A phenylalanine on a helix near the C terminus is the landmark of this site on a STAS domain-containing protein from Rhodanobacteraceae. Around it lies a largely helical surface of alanines, leucines and a few charged residues, against which a series of nanobody variants was ranked. Every structure and every statement about binding here comes from computational prediction, with nothing measured.

Target sequence: MTQTEAFSLTRPEAGTLGLQGSLSFATAARALRLIEAAVAAEQPQRLDLSPLRHGDSAGLACLLAVQAEAMRKGHRLQVVHMPDGLRALAQLCEVEAFIL

Starting nanobody: EVQLVESGGGLVQPGRSLTLSCAASGFTTDLYLAGWYRQAPGKQRELVAAIFNSATNYADSVKGRFTISRDNAKNSIYLQMNSLRPEDTALYYCALLISYEPGGLLWLERYWGQGTQVTVSS

Here is the predicted structure of the unmutated complex.
Amino acid sequence: MTQTEAFSLTRPEAGTLGLQGSLSFATAARALRLIEAAVAAEQPQRLDLSPLRHGDSAGLACLLAVQAEAMRKGHRLQVVHMPDGLRALAQLCEVEAFIL
Amino acid sequence: EVQLVESGGGLVQPGRSLTLSCAASGFTTDLYLAGWYRQAPGKQRELVAAIFNSATNYADSVKGRFTISRDNAKNSIYLQMNSLRPEDTALYYCALLISYEPGGLLWLERYWGQGTQVTVSS
């Protein structure tokens, strides 16, 4: 009945992986696996966060993990269109420089 | 339990160098952001330098003079401070922001050391 907003990937254009739905406490562990699998297979240049509706500190942990794995594999991955609320949280946690 | 122990502070003359060390223990992940913060008397604590993987970020006041690094084998974080100025006088704190997955959930937690004093004066 109560449905947590799901997480899904979109591919709006070549080289861009979109993050849709909720990137938060309920979804972040599964989202991490999905994003890392897609990045490994497709080597996108950009993560587009414009389709996100929700994000919290678990979402930030997910984005940090994605960037750590990309850097480890030599992939440059640019985060674009971070929602204002999530960006403010990233600034408060002083991790914005390592996500964007 | 996460523990951070700073060392390497002291009294030095302007223009000299110091290396701060932070020995970190009590966790098993290498997925963490490490940073050095400082607090001068009467001022708010400020970020000096941070490192995540190989990426670094520095306060404008220390760029070109300070270098953060880490040794994953030792779980140690370093701050090389060159060309020290009296304005660098402060209590320096090591901090970690750890991203980990307890029970299948991602979680962020920040931990602090107790600080090491750096005094730059004639």
């Amino acid at each position: 009945m109560t449905q947590t907003e799901a997480f899904s990937l979109t591919r709006p254009e070549a080289g861009t992986l979109g993050l849709q739905g909720s990137l938060s406490f309920a979804t972040a562990a599964r989202a991490l696996r999905l994003i890392e699998a897609a990045v490994a297979a497709e080597q996108p240049q950009r993560l587009d966060l414009s389709p996100l509706r929700h994000g919290d500190s678990a979402g930030l942990a997910c984005l940090l993990a994605v960037q750590a794995e990309a850097m480890r594999k030599g992939h440059r991955l640019q985060v674009v269109h971070m929602p204002d609320g999530l960006r403010a949280l990233a600034q408060l946690c002083e991790v914005e420089a390592f996500i964007l | 339990e996460v523990q951070l122990v700073e060392s390497g502070g002291g009294l030095v003359q302007p223009g000299r160098s110091l290396t701060l060390s932070c020995a970190a223990s009590g966790f098993t992940t290498d997925l963490y952001l490490a940073g050095w913060y400082r607090q001068a008397p009467g001022k708010q604590r400020e970020l000096v330098a941070a490192i995540f993987n190989s990426a670094t970020n520095y306060a404008d006041s220390v760029k070109g003079r300070f270098t953060i690094s880490r040794d994953n084998a030792k779980n140690s974080i370093y701050l090389q401070m060159n060309s020290l100025r009296p304005e660098d006088t402060a209590l320096y704190y090591c901090a970690l922001l750890i991203s980990y997955e307890p029970g299948g959930l991602l979680w962020l937690e920040r931990y602090w050391g107790q600080g090491t004093q750096v005094t730059v004066s004639s």

Residues are numbered sequentially along each chain, without an antibody scheme. In the starting model, binder Leu33, Ala50, Phe52 and Ala55 surrounded the landmark, target Phe98. Framework Tyr37 hydrogen-bonded to target Glu94, while CDR3 reached toward target Phe25 and Ala61. Each round applied one or two swaps to the incumbent, the best nanobody so far.

Round 1 changed serine 99 to isoleucine, and predicted binding was much stronger. The serine, in CDR3, had only grazed target Ala61, whereas isoleucine settled against both Ala61 and Leu64. Binder Asn57 also gained contact with target Phe98. The branched hydrocarbon probably covered a nonpolar patch that a small hydroxyl side chain had left open. This variant became the incumbent.

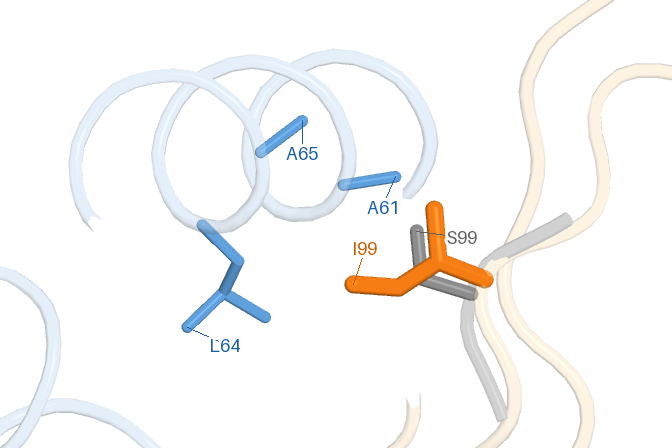
Serine 99 to isoleucine, with the old side chain in gray, the new one in orange, and target Ala61, Leu64 and Ala65 in blue. These views use one predicted model apiece and draw its polar contacts as dashes; the text counts only contacts that most of the models share.

Round 2 combined leucine 105 to histidine with tryptophan 107 to phenylalanine, and the modelled interface improved. Histidine kept the leucine's contact with target Phe25, and position 107, previously just brushing target Ala61, now met Phe25 too. Flat rings may suit this aromatic residue, although neither swap was tested alone. Both were carried forward.

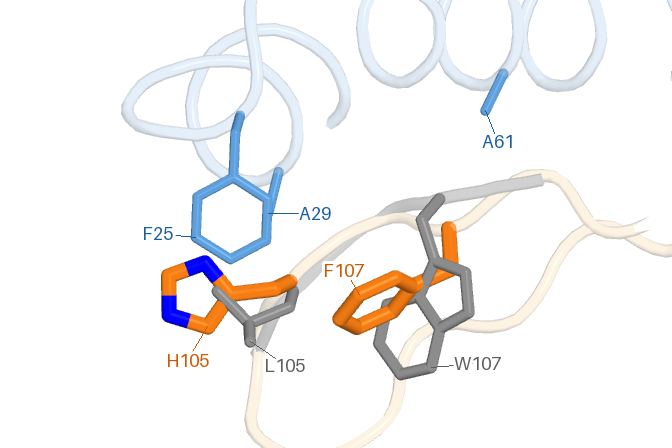
Leucine 105 to histidine and tryptophan 107 to phenylalanine, beside target Phe25, Ala29 and Ala61.

In round 3, asparagine 57 to phenylalanine with leucine 106 to valine was disfavored by the calculation. Binder Leu106 had nestled among target Ala28, Ala29, Leu32, Ala61 and Cys62, but the shorter valine missed Leu32 and Cys62. Position 57 kept target Phe98 and lost Ala97, and binder Phe107 parted from target Phe25. Reduced coverage plausibly explained the result, and the pair was dropped.

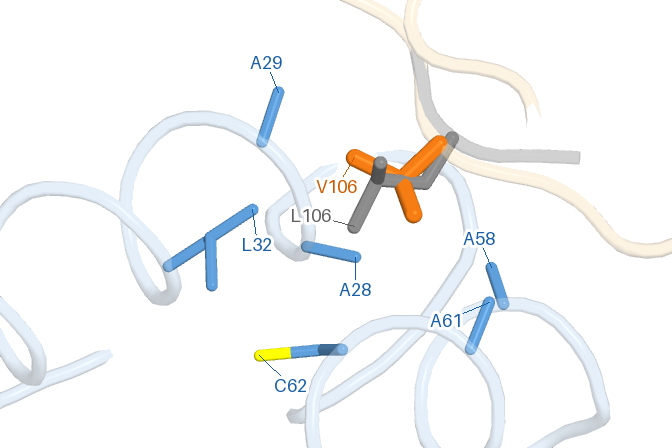
Leucine 106 to valine among target Ala28, Ala29, Leu32, Ala61 and Cys62.

Round 4 tried alanine 50 to phenylalanine and phenylalanine 52 to leucine, leaving predicted binding about the same. The new ring at 50 reached target Glu94 as well as Phe98. Leucine at 52 gave up target Leu64, which binder Leu33 and Leu108 picked up, while binder Asn53 stopped resting against target Ala68. Gains and losses may have balanced, and the incumbent stayed.

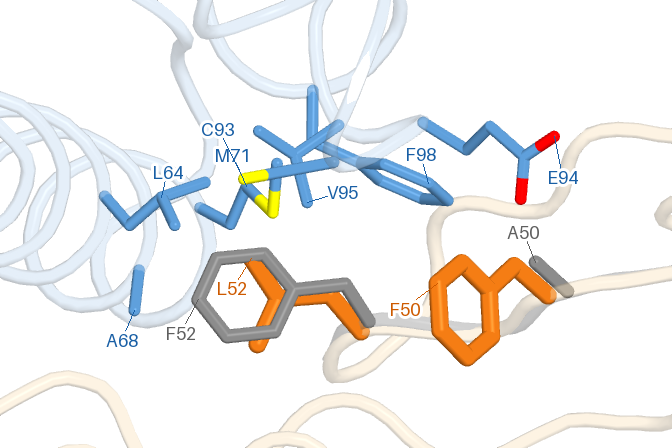
Alanine 50 to phenylalanine and phenylalanine 52 to leucine, near target Leu64, Ala68, Met71, Glu94 and Phe98.

With phenylalanine 52 to methionine and leucine 108 to valine in round 5, the modelled interface deteriorated sharply. The nanobody shifted on the target. Position 52 kept target Phe98 but exchanged Leu64, Ala68 and Met71 for Gln67, and position 108 traded target Leu60 for Leu64. Binder Tyr37 lost its hydrogen bond to target Glu94, and binder Leu33 left target Val95. New contacts at binder Asp30 and Leu31 apparently did not compensate, and neither swap was kept.

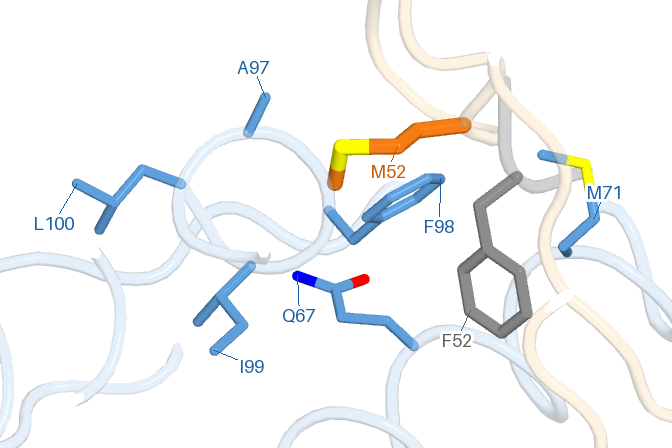
Phenylalanine 52 to methionine, with the old binder laid onto the new pose, near target Gln67, Met71, Ala97 and Phe98.

Round 6 paired phenylalanine 52 to leucine with isoleucine 99 to glycine, and predicted binding was far weaker. Leucine again fell short of target Leu64, and glycine, having no side chain, surrendered the isoleucine's hold on target Ala61 and Leu64. Although binder Leu108 reached target Leu64, the patch covered in round 1 was probably left underfilled. The incumbent stood.

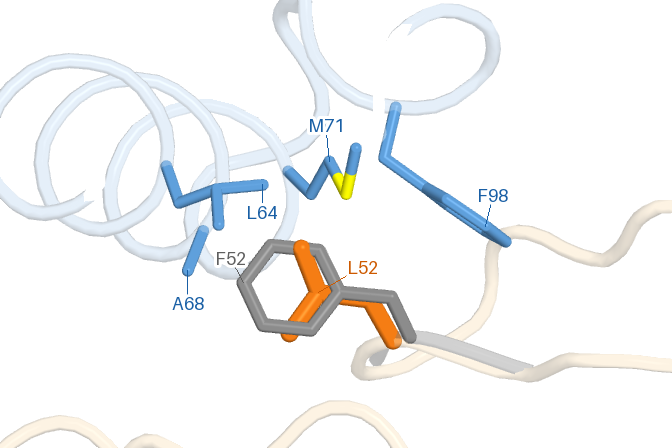
Phenylalanine 52 to leucine, facing target Leu64, Ala68, Met71 and Phe98.

In round 7, histidine 105 to phenylalanine and leucine 106 to tryptophan were predicted to destabilize the complex severely. Position 105 still met target Phe25. Tryptophan spread onto target Ala58 and Ala65 but lost Cys62, suggesting that the broad indole could not sit as the leucine had. A wider footprint need not mean a closer fit, and the pair was discarded.

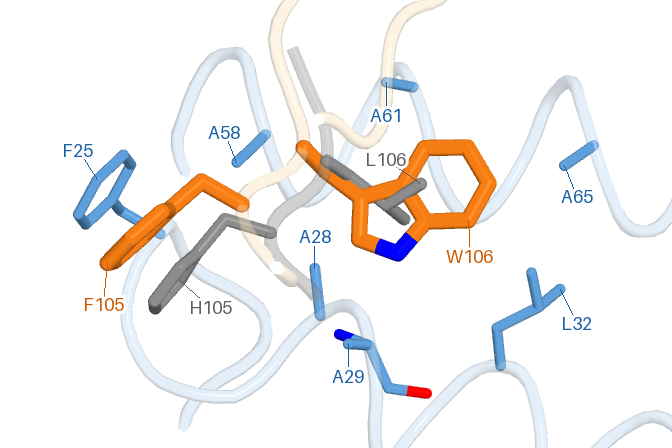
Histidine 105 to phenylalanine and leucine 106 to tryptophan, with target Phe25, Ala28, Ala29, Leu32, Ala58, Ala61 and Ala65.

Round 8 introduced histidine 105 to methionine and leucine 108 to tyrosine, which the calculation disfavored. Methionine stayed on target Phe25, and tyrosine added target Ser57 and Cys93 to Leu60 and Ala61. However, binder Ile99 lost target Ala61 and binder Phe107 lost target Phe25. The larger ring may have displaced its CDR3 neighbors. Both swaps were set aside.

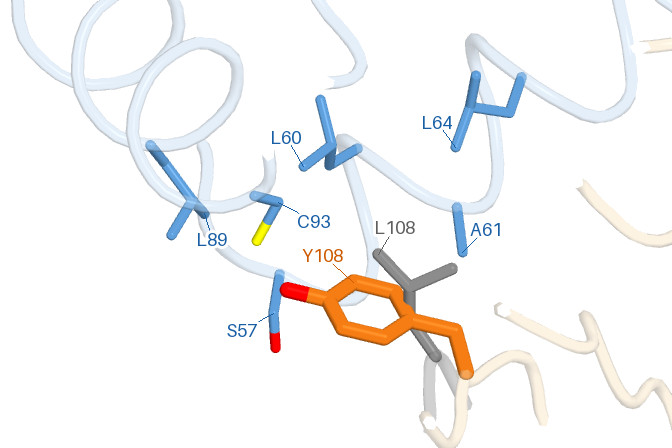
Leucine 108 to tyrosine, near target Ser57, Leu60, Ala61 and Cys93.

Leucine 31 to glutamine and phenylalanine 107 to histidine, in round 9, weakened predicted binding. Position 31 remained at the fringe, near target Ala65. Histidine at 107 only skimmed target Phe25, where phenylalanine had lain against it, and binder Ile99 lost target Ala61. Both swaps added polarity, which may have suited these nonpolar surfaces poorly, and neither was retained.

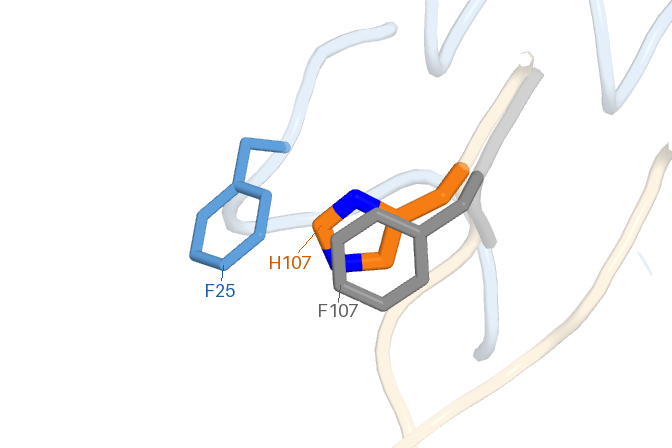
Phenylalanine 107 to histidine beside target Phe25.

Round 10 changed leucine 31 to tryptophan and isoleucine 51 to leucine, a combination expected to hurt. Tryptophan turned a glancing touch on target Ala65 into a firmer one, while position 51 stayed marginal to target Phe98. These contacts did not explain the decline. The incumbent was unchanged.

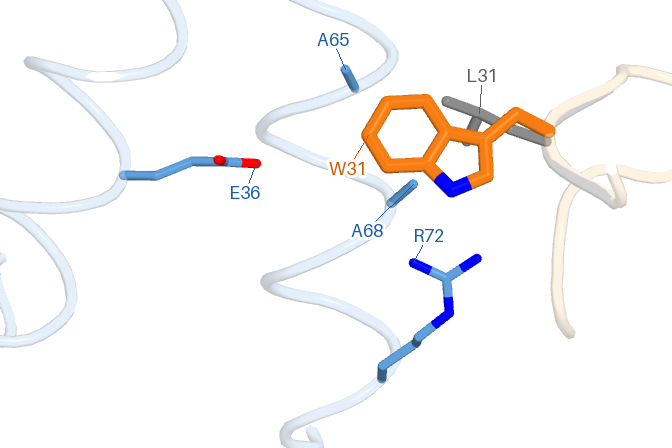
Leucine 31 to tryptophan, with target Glu36, Ala65, Ala68 and Arg72.

Round 11 tested phenylalanine 52 to leucine alone, and the calculation showed no real preference. Leucine retained target Ala68, Met71 and Phe98 without reaching Leu64, so an aromatic ring seemed dispensable here. By implication, the glycine at binder position 99 was the likely source of the loss in round 6. The incumbent kept its phenylalanine.

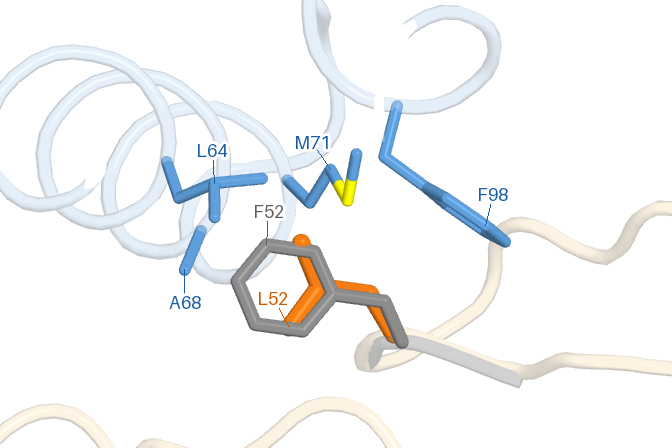
Phenylalanine 52 to leucine among target Leu64, Ala68, Met71 and Phe98.

In round 12, leucine 33 to valine and asparagine 53 to valine were predicted to stabilize the complex. Position 33 still touched target Val95 and Phe98. Position 53 remained against target Ala68 and Met71 but gave up its hydrogen bond to the Ala68 backbone. A compact nonpolar group may have matched those neighbors better than an amide, which is costly to strip of water, though the credit could not be divided between the swaps. Both entered the incumbent.

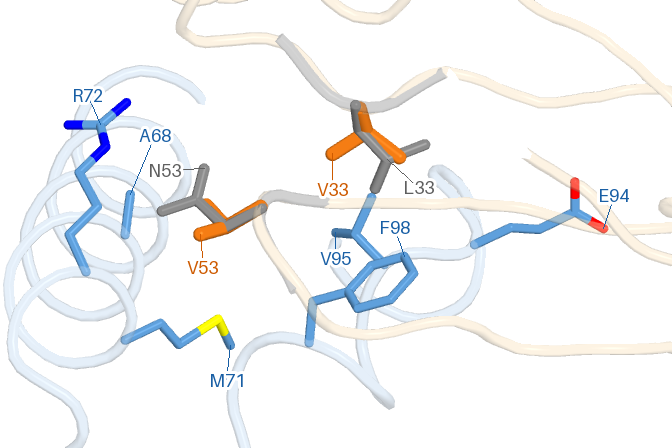
Leucine 33 to valine and asparagine 53 to valine, near target Ala68, Met71, Val95 and Phe98.

Round 13 brought leucine 97 to valine and leucine 108 to arginine, and the modelled interface deteriorated greatly. Position 97 lost its light touch on target Cys93 and Val95, and arginine found no lasting partner in place of target Leu60 and Ala61. Binder Arg110 gained a salt bridge to target Glu94, but the one between binder Glu101 and target Arg33 disappeared, as did contacts from binder Val33 and Leu47. A charge was probably ill suited to the nonpolar patch facing position 108. The pair was rejected.

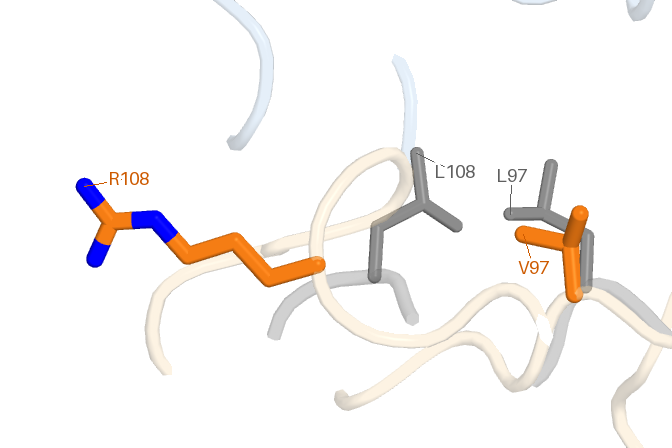
Leucine 97 to valine and leucine 108 to arginine, with the old binder laid onto the new pose and no target residue near enough to draw.

After alanine 50 to tyrosine and histidine 105 to phenylalanine in round 14, predicted binding was weaker. The positions kept their respective target partners, Phe98 and Phe25, but binder Leu47 lost target Glu94, and binder Asn57 lost target Ala97 and Phe98. Since phenylalanine had been tolerated at 50 in round 4, bulk alone was an unlikely cause. The tyrosine hydroxyl, the different neighbor at 52 or the loss of histidine might each have mattered. Neither swap went forward.

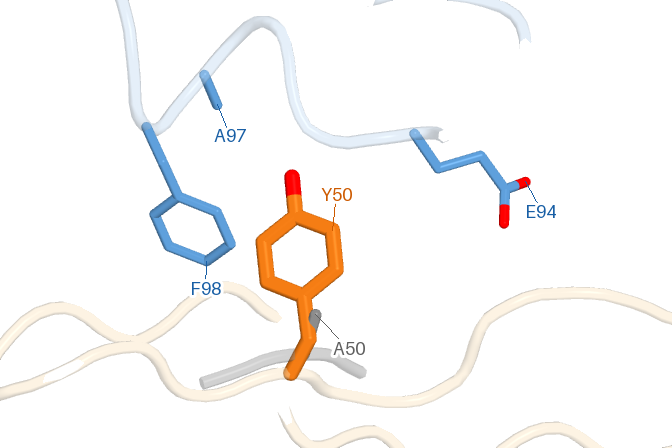
Alanine 50 to tyrosine, beside target Glu94, Ala97 and Phe98.

Round 15 changed valine 53 to isoleucine, which was expected neither to help nor to hurt. The extra carbon extended the contact from target Ala68 and Met71 to Arg72, but touching that flexible side chain apparently added little. Valine remained.

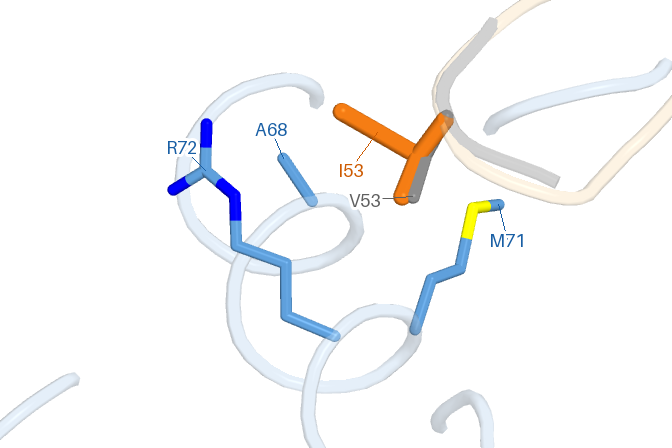
Valine 53 to isoleucine, with target Ala68, Met71 and Arg72.

Phenylalanine 52 to leucine with leucine 108 to isoleucine, in round 16, left the modelled interface about as good as before. Position 52 once more released target Leu64, and isoleucine held target Ala61 while exchanging Leu60 for Ser57. Preserving size and aliphatic character at 108 seemed sufficient, but the incumbent was not displaced.

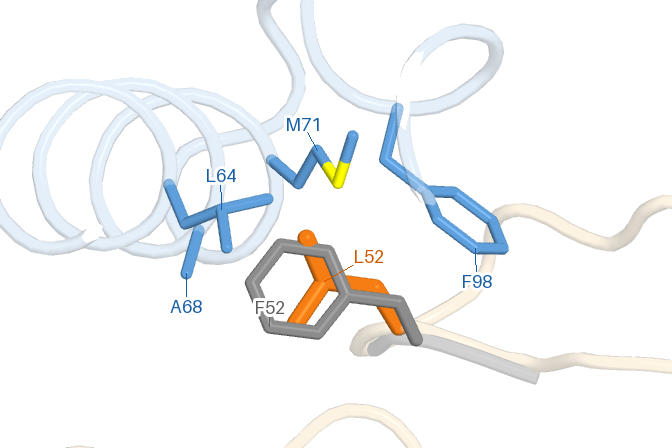
Phenylalanine 52 to leucine, alongside target Leu64, Ala68, Met71 and Phe98.

Round 17 changed aspartate 30 to tyrosine, and predicted binding was essentially unchanged. The aspartate's salt bridge to target Arg72 vanished, and tyrosine formed no persistent contact. An ion pair at the edge of an interface competes with water, which may be why losing it cost so little. The swap was not adopted.

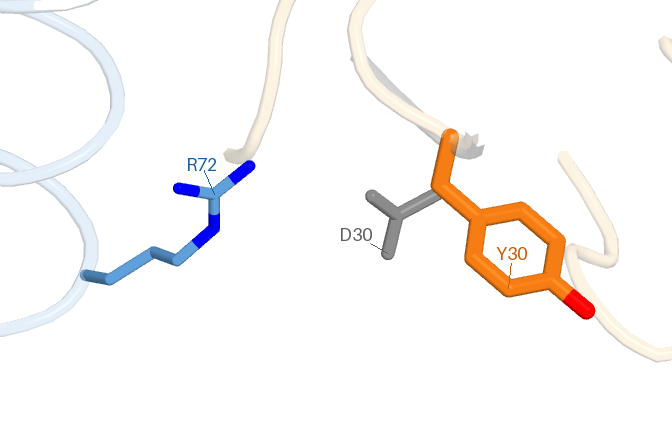
Aspartate 30 to tyrosine near target Arg72.

The best design overall was the incumbent from round 12, which the calculation strongly favored over the start. It carried leucine 33 to valine, asparagine 53 to valine, serine 99 to isoleucine, leucine 105 to histidine and tryptophan 107 to phenylalanine.

Final nanobody: EVQLVESGGGLVQPGRSLTLSCAASGFTTDLYVAGWYRQAPGKQRELVAAIFVSATNYADSVKGRFTISRDNAKNSIYLQMNSLRPEDTALYYCALLIIYEPGGHLFLERYWGQGTQVTVSS

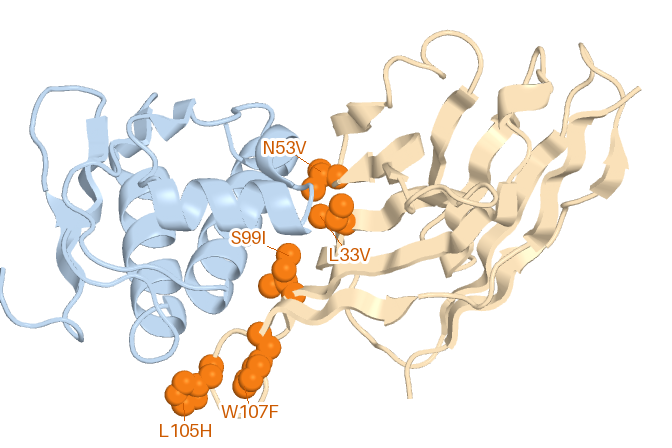
The whole final complex, with the target in pale blue, the binder in pale orange and the side chains that differ from the start as orange spheres.

Against this target, the predictions favored nonpolar side chains sized to fit its helices. The clearest case was isoleucine at binder position 99, over target Ala61 and Leu64. Elsewhere in CDR3 they favored leucine at 106, reaching target Leu32 and Cys62, leucine or isoleucine at 108, and histidine 105 with phenylalanine 107 against target Phe25. Around target Phe98 and Met71, they favored valines at binder positions 33 and 53 and accepted phenylalanine or leucine at 52. The best model retained hydrogen bonds from binder Tyr37 to target Glu94 and from binder Arg110 to the backbone of target Cys93, whereas the salt bridge from binder Asp30 appeared optional. The warnings all came from paired swaps and are less certain, but the predictions argued against glycine at binder position 99, valine or tryptophan at 106, arginine or tyrosine at 108, replacing the residues at 105 or 107, and combining methionine at 52 with valine at 108.